# Mutating a minibinder against a MaoC-like domain-containing protein

The binder covers a surface where a helix of the target lies beside a stretch of loop and β-strand. This surface offers nonpolar and aromatic side chains, backbone groups available for hydrogen bonding, and several arginines. The target is a MaoC-like domain-containing protein from Mycobacteriales, and the binder is a 64-residue minibinder with three helices.

Target sequence: MRSDSAASTATLAADDLEIGQRYDLGLFAVTESDIIDFSNHWDPQPFHCDPEVAREGYFGGIIASGVHTFAIFQRLAASAIYSSWAVIAGRRISDIELPRPVRGGMELHGSVTVVDIRHDKPGRSLVCIAGQLTAGEETVFSLRCEMYVRNTAS

Starting binder sequence: METINQFVYELAERDLTFEEAQELLEQYIEENGLEDDFEDDEDFFFFFMFFFLMILAYKKEKKS

All structures and outcomes here come from computation, and none has been measured in an experiment. Each candidate is made from the working design, meaning the best binder so far, and is compared with it. Mutated positions always belong to the binder.

1. When F to W at position 50, K to I at position 60 and S to Q at position 64 are applied, predicted binding weakens sharply. Binder F50 lies against target Y82, V87, G90 and C145, whereas binder K60 and S64 make no lasting contact. The candidate cannot be placed reliably on the target, so its new contacts are unknown. The larger indole of tryptophan may crowd the site, although its effect is not isolated.

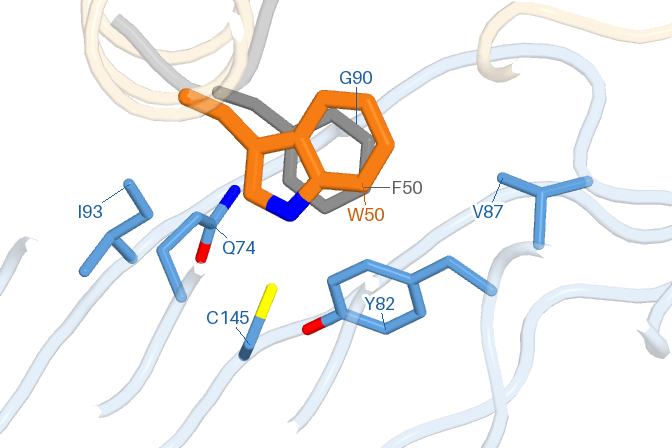
F to W at position 50 near target Y82, V87, G90 and C145, with the old side chain in gray, the new one in orange and target residues in blue. Dashes in these pictures mark polar contacts in a single prediction; only those that persist from model to model count as bonds in the text.

2. F to W at position 50, E to G at position 61 and S to Q at position 64, set against the working design, give much weaker predicted binding. Binder E61 has no persistent partner, and again no dependable complex emerges. Both candidates so far share the mutations at positions 50 and 64. Only the former alters an existing contact, which makes tryptophan the likelier cause.

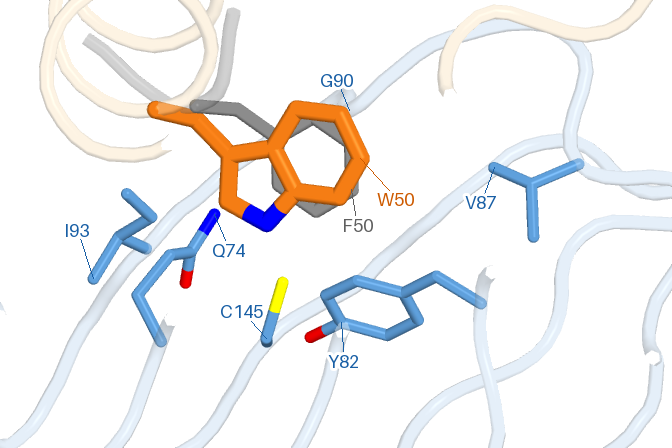
F to W at position 50, with target Q74, Y82, V87, G90, I93 and C145.

3. The binder bearing L to F at position 53, L to E at position 56 and A to S at position 57 is predicted to stick far less well than the working design. Binder L53 rests on target F70, A71 and Q74, binder A57 meets target R75, and binder L56 grazes target W42. The new arrangement is uncertain. A rigid ring and two polar groups may together spoil the fit of this helical face.

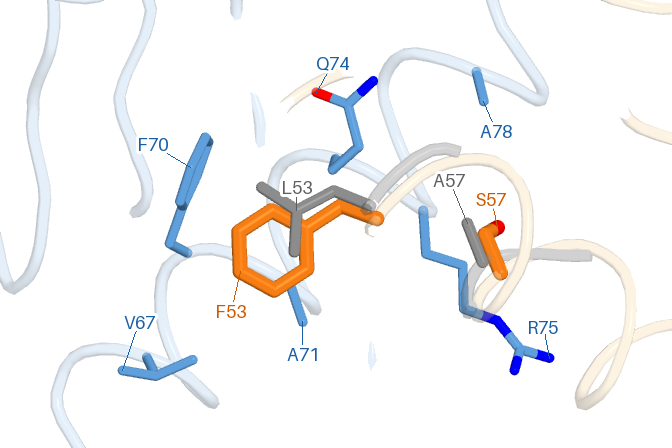
L to F at position 53 and A to S at position 57, with target F70, A71, Q74 and R75.

4. The mutant with F to D at position 38, D to Y at position 43 and M to Q at position 49 should, by prediction, bind much less avidly than the working design. Binder F38 contacts target A89, R91 and Y148, binder D43 forms salt bridges with target R91 and R92, and binder M49 touches target F70 and I93. Removing two hydrophobic side chains and a charge at once could explain why no clear binding mode remains.

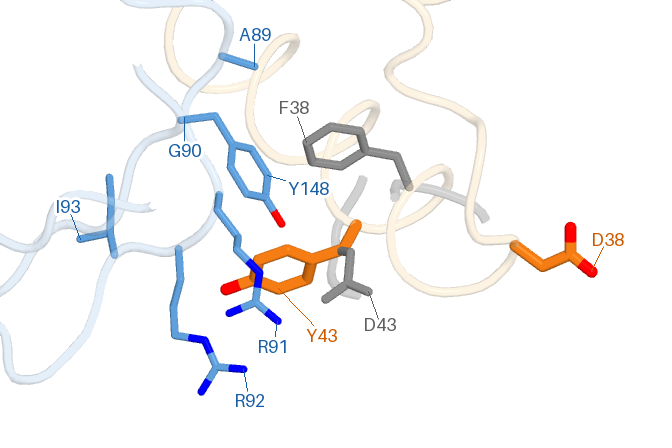
D to Y at position 43 and F to D at position 38, with target A89, R91, R92 and Y148.

5. When L to I at position 34, F to Q at position 38 and F to H at position 50 are applied, the hold on the target is expected to weaken greatly. Binder L34 leans on target I88, and the two phenylalanines cover neighboring parts of the same strand. The candidate has no trustworthy placement. Glutamine and histidine are more polar than phenylalanine and probably cost more to bury here.

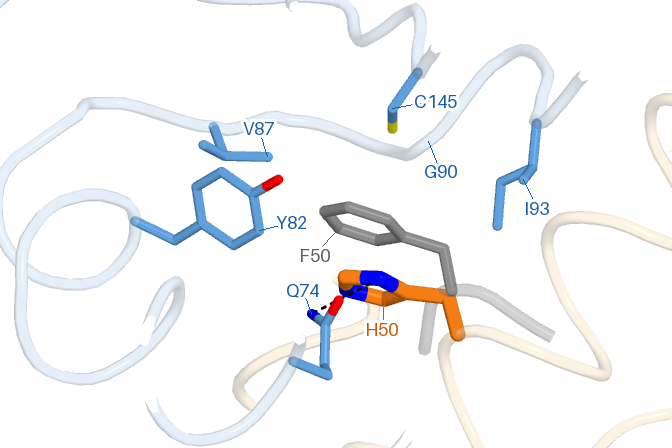
F to H at position 50, with target Y82, V87, G90 and C145.

6. R to E at position 14, F to H at position 46 and L to E at position 53 give far weaker computed binding than the working design. Binder R14 has no regular contact, while binder F46 lies on target R92 and I93. With no reliable new structure, one plausible cause is the charge that replaces binder L53 beside the nonpolar target residues F70 and A71.

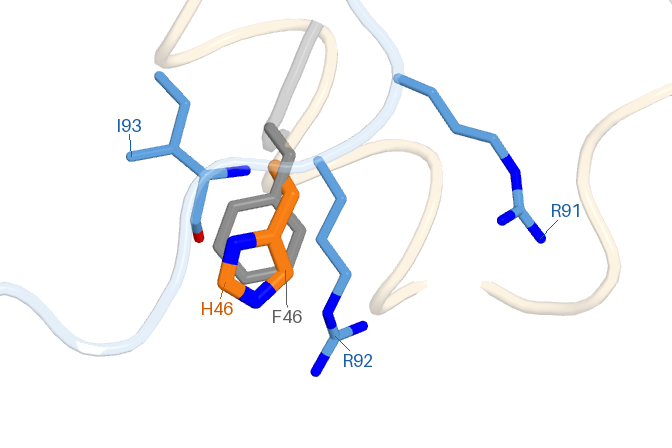
F to H at position 46, with target R91, R92 and I93.

7. The binder bearing A to I at position 21 is predicted to stick about as well as the working design. This position in the second helix makes no sustained contact with the target as either alanine or isoleucine, so the extra hydrophobic surface presumably adds nothing to the interface. The mutation is not kept.

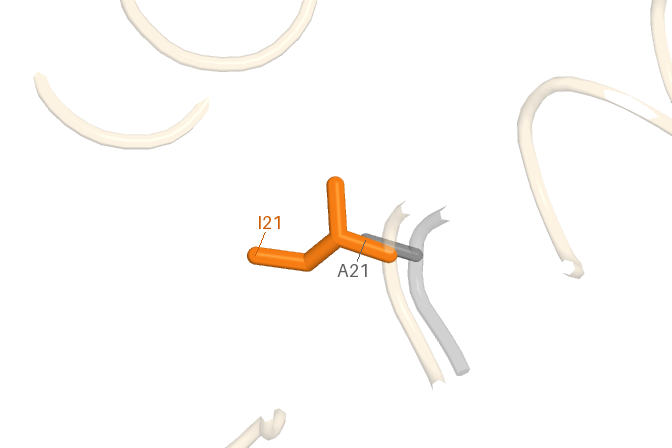
A to I at position 21, with no target residue near enough to be drawn.

8. The mutant with D to L at position 43, F to V at position 46 and A to K at position 57 is expected to bind far less avidly than the working design. Leucine cannot form the salt bridges to target R91 and R92, valine has less reach toward target I93, and lysine brings positive charge near target R75. Any of these might contribute, but the candidate's position is too uncertain to tell.

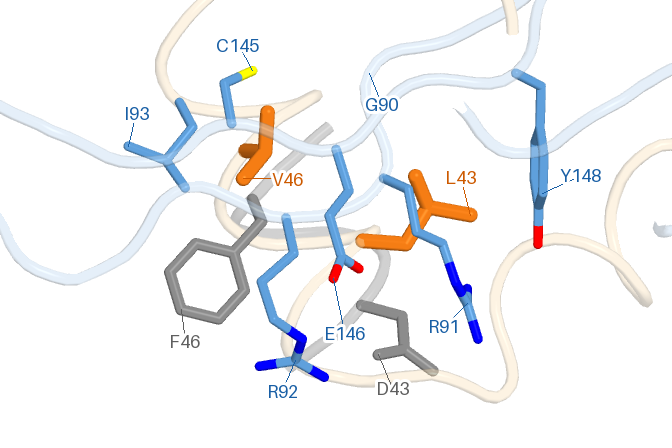
F to V at position 46 and D to L at position 43, overlaid on the earlier design's pose, with target R91, R92 and I93.

9. When T to N at position 3, L to F at position 34 and L to K at position 56 are applied, modelled binding falls steeply. The original side chains meet target A86, I88 and, lightly, W42, respectively. These are modest contacts and no credible new complex is available, so the size of the loss is not readily explained.

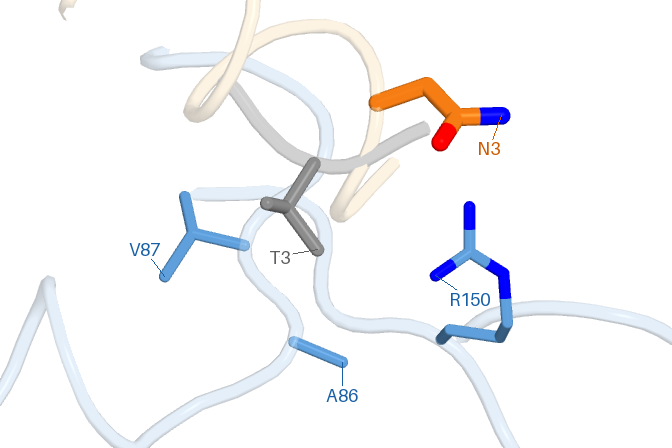
T to N at position 3, overlaid on the earlier design's pose, with target A86, V87 and R150.

10. N to H at position 5, D to S at position 37 and L to P at position 56, compared with the working design, give much weaker predicted binding. Binder N5 touches target Y82 and S83. Binder D37 forms a salt bridge with target R124, rests on target Y148 and shares a backbone hydrogen bond with target R91. The new contacts are unresolved, but serine lacks the charge for that bridge, and proline may distort the binder's third helix.

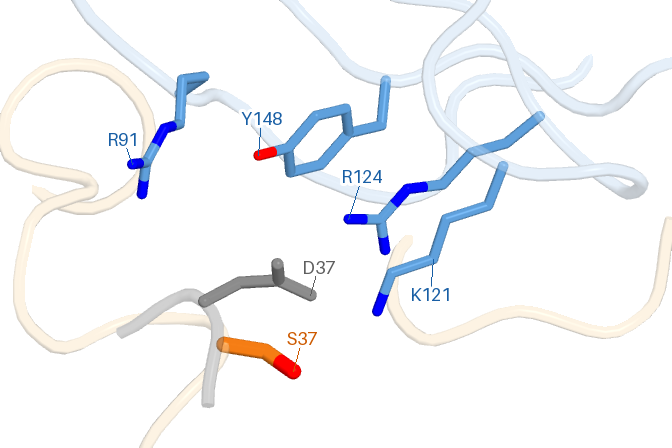
D to S at position 37, overlaid on the earlier design's pose, with target R91, K121, R124 and Y148.

11. The binder bearing I to R at position 4, F to L at position 46 and L to F at position 56 is predicted to stick far less well than the working design. Binder I4 pairs its backbone with that of target V87 and lays its side chain over target V87 and I88. Arginine could keep the hydrogen bond but seems poorly suited to this nonpolar patch. No settled complex is obtained, and the other mutations may share the responsibility.

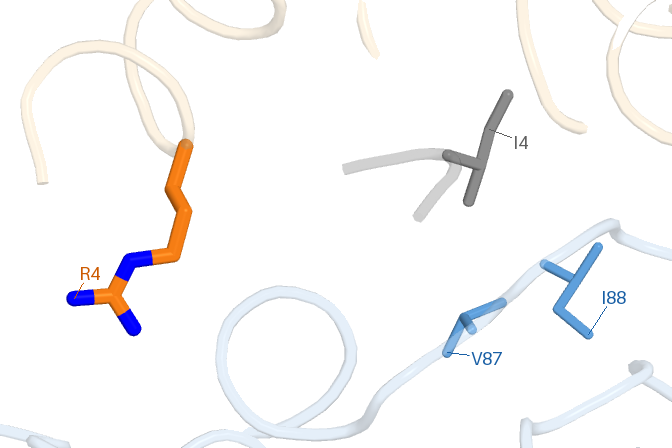
I to R at position 4, overlaid on the earlier design's pose, with target V87 and I88.

12. The mutant with Q to E at position 27, L to M at position 53 and A to G at position 57 is expected to bind much less avidly than the working design, which is still the starting sequence. Binder Q27 has no stable contact, methionine preserves the hydrophobic character facing target F70, and glycine removes only a methyl group beside target R75. The old contacts do not explain so large a loss, and the new ones cannot be assigned.

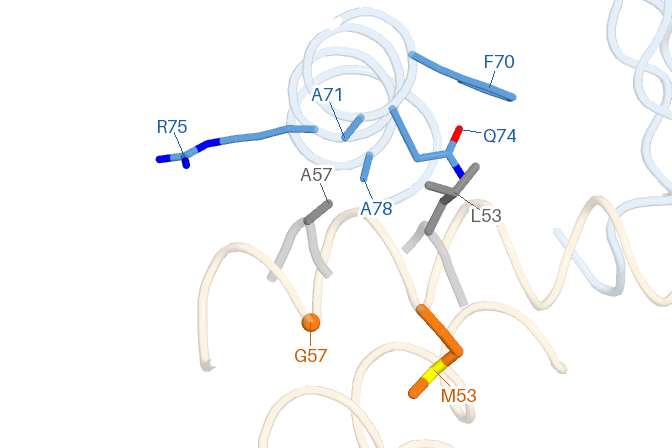
L to M at position 53 and A to G at position 57, overlaid on the earlier design's pose, with target F70, A71, Q74 and R75.

13. When D to S at position 43, L to M at position 53 and K to I at position 60 are applied, predicted binding strengthens. Binder S43 trades the salt bridges for a hydrogen bond to target R91, and M53 keeps the contacts with target F70, A71 and Q74. Where lysine had no steady partner, binder I60 reaches target F28, F38, A71 and R75. Binder A57 and E61 gain contact with target Q74 and R75, respectively, while binder M1 leaves target I88. The added hydrophobic coverage is a plausible source of the gain. However, the same mutations at positions 60 and 53 occur in candidates 1 and 12, so neither guarantees improvement. All three mutations enter the working design.

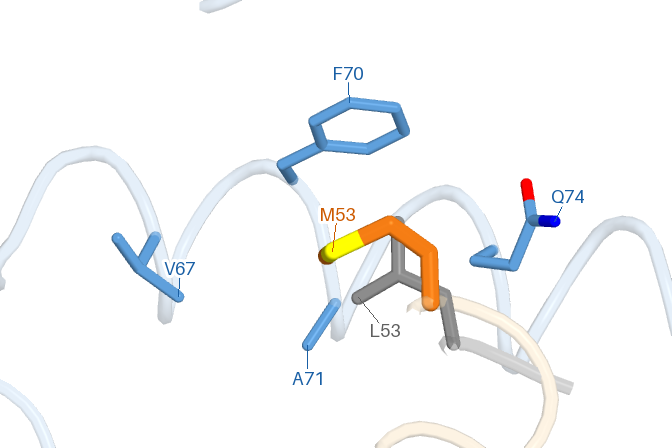
L to M at position 53, with target V67, F70, A71 and Q74.

14. N to R at position 5, Y to L at position 28 and F to H at position 38 give far weaker computed binding than the new working design. Binder N5 adjoins target Y82, binder Y28 hydrogen-bonds to the backbone of target I88, and binder F38 covers target A89 and Y148. Leucine has no side-chain donor for that bond, and histidine is less hydrophobic than phenylalanine. Both changes may contribute to the lack of a well-defined complex.

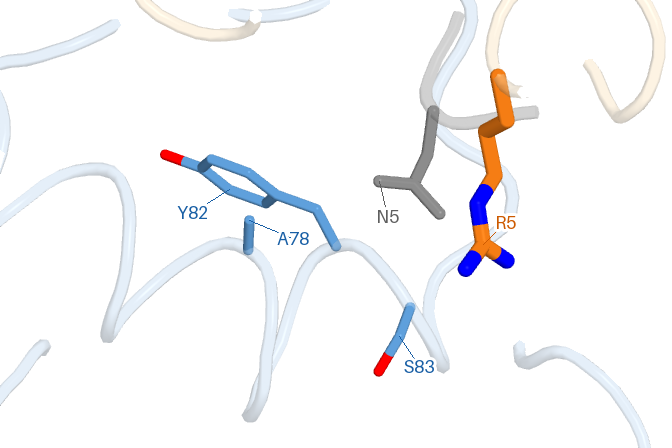
N to R at position 5, with target A78, Y82 and S83.

15. The binder bearing F to D at position 46 is predicted to stick better than the working design. Phenylalanine lies against target R92 and I93, whereas aspartate stays against R92 and gains a hydrogen bond to the backbone of I93. Here the gain belongs to a single mutation. A carboxylate probably suits the site because it can accept a backbone hydrogen bond in positively charged surroundings. The mutation is carried forward.

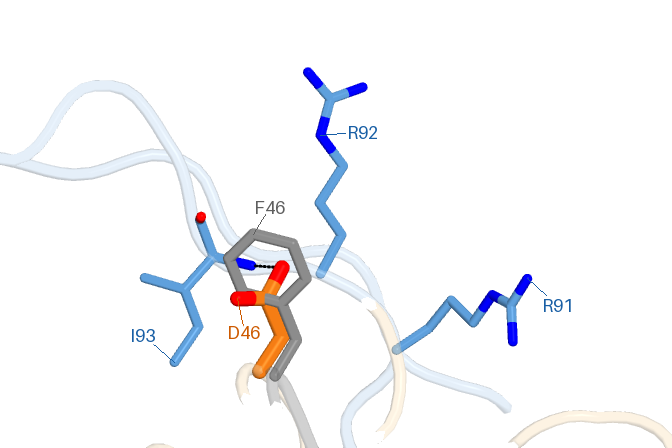
F to D at position 46, with target R91, R92 and I93.

16. The mutant with Q to E at position 6 is expected to bind less avidly than the working design. Glutamine brushes target A7, and glutamate keeps no consistent contact. Farther away, binder I60 loses a contact with target I72. These small changes offer no clear explanation for the decline, and glutamine is retained.

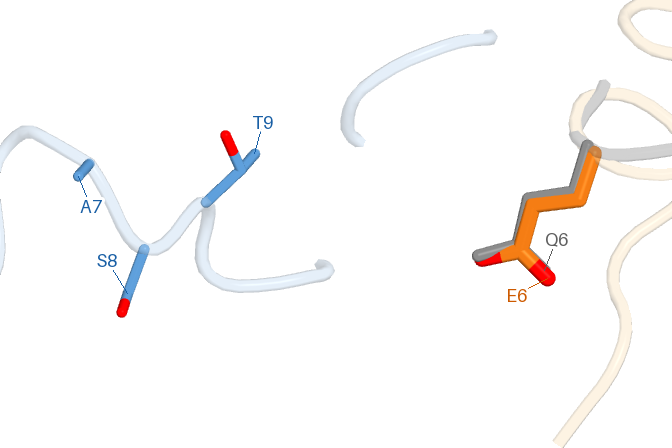
Q to E at position 6, with target A7, S8 and T9.

17. When Y to W at position 28, A to G at position 57 and Y to H at position 58 are applied, modelled binding strengthens. Binder W28 preserves the hydrogen bond to the backbone of target I88. Binder G57 gives up alanine's packing against target Q74 and R75 and only skims A71 and R75, while binder H58 stays as peripheral as the tyrosine it replaces. Target I93 gains packing from binder D46 and loses it from binder M49. The contacts do not reveal which mutation helps, and all three join the working design. It now contains both M53 and G57, which fare poorly alongside E27 in candidate 12, so a failed combination need not rule out its parts.

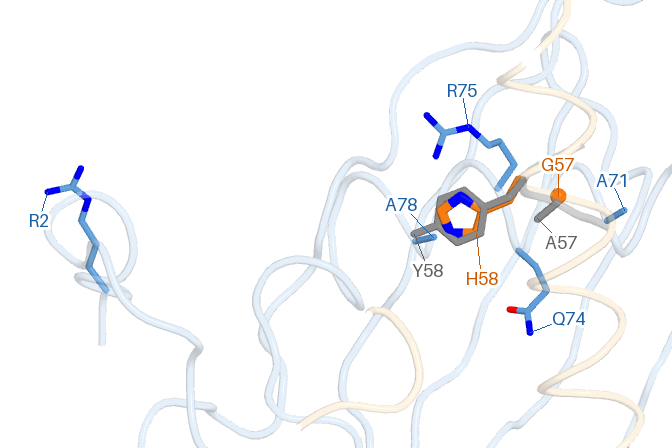
A to G at position 57 and Y to H at position 58, with target A71, Q74, R75 and A78.

18. I to N at position 4, F to N at position 50 and E to Q at position 61, set against the working design, give much weaker predicted binding. Binder I4 and F50 both supply hydrophobic contact around target V87, and binder E61 by now forms a salt bridge with target R75. The candidate cannot be positioned with confidence. Neutral amides probably replace neither the packing nor the charge pairing, and none is kept.

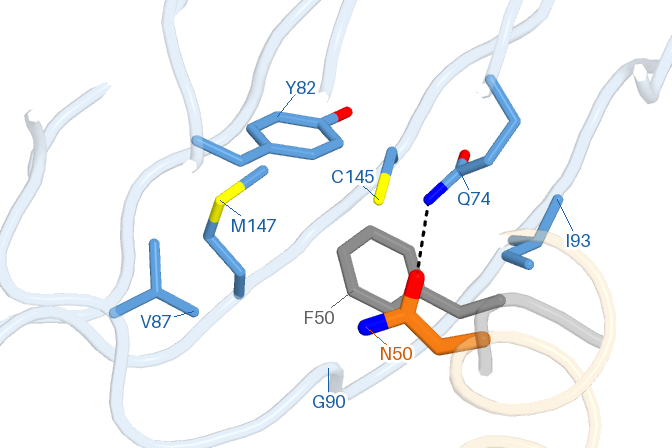
F to N at position 50, with target Y82, V87, G90, C145 and M147.

The best design overall is candidate 17, which carries W28, S43, D46, M53, G57, H58 and I60. It is predicted to bind far better than the starting sequence, and its interface is modelled with confidence.

Final binder sequence: METINQFVYELAERDLTFEEAQELLEQWIEENGLEDDFEDDESFFDFFMFFFMMILGHKIEKKS

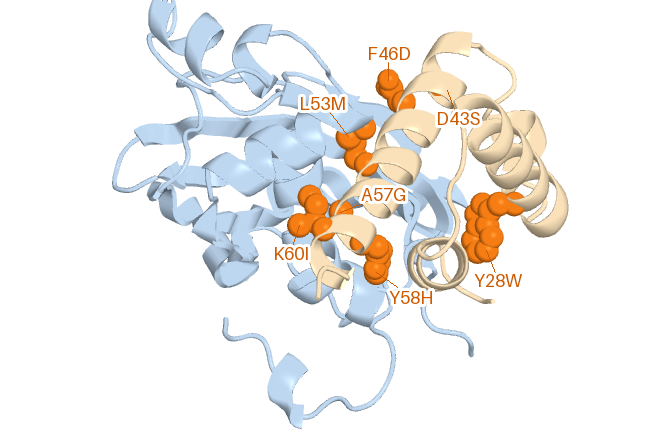
The final complex, with the target in pale blue, the binder in pale orange and the side chains that differ from the start as orange spheres.

Along the target's loop and strand, the predictions favor hydrophobic side chains at binder positions 4, 34, 38, 47 and 50, with F50 set among target Y82, V87, G90 and C145. Along the target's helix they favor methionines at positions 49, 53 and 54, extended by I60 toward target F28 and F38. Binder F52 and L56 cover target W42. Most of these preferences are inferred from contacts and grouped mutations.

The favored polar residues have specific partners. Binder D37, E61 and K63 pair with target R124, R75 and D34, respectively, and binder S43 hydrogen-bonds to target R91. Binder W28 and D46 engage the target backbone at I88 and I93, and aspartate at position 46 is the only improvement established on its own.

The predictions disfavor combinations that enlarge binder F50, put polar residues at positions 4, 38 or 50, or introduce charge at position 53 or charge or proline at position 56. They also disfavor glutamate at position 6. Overall, they favor a closely fitted hydrophobic face bordered by polar groups matched to the target's backbone and arginines.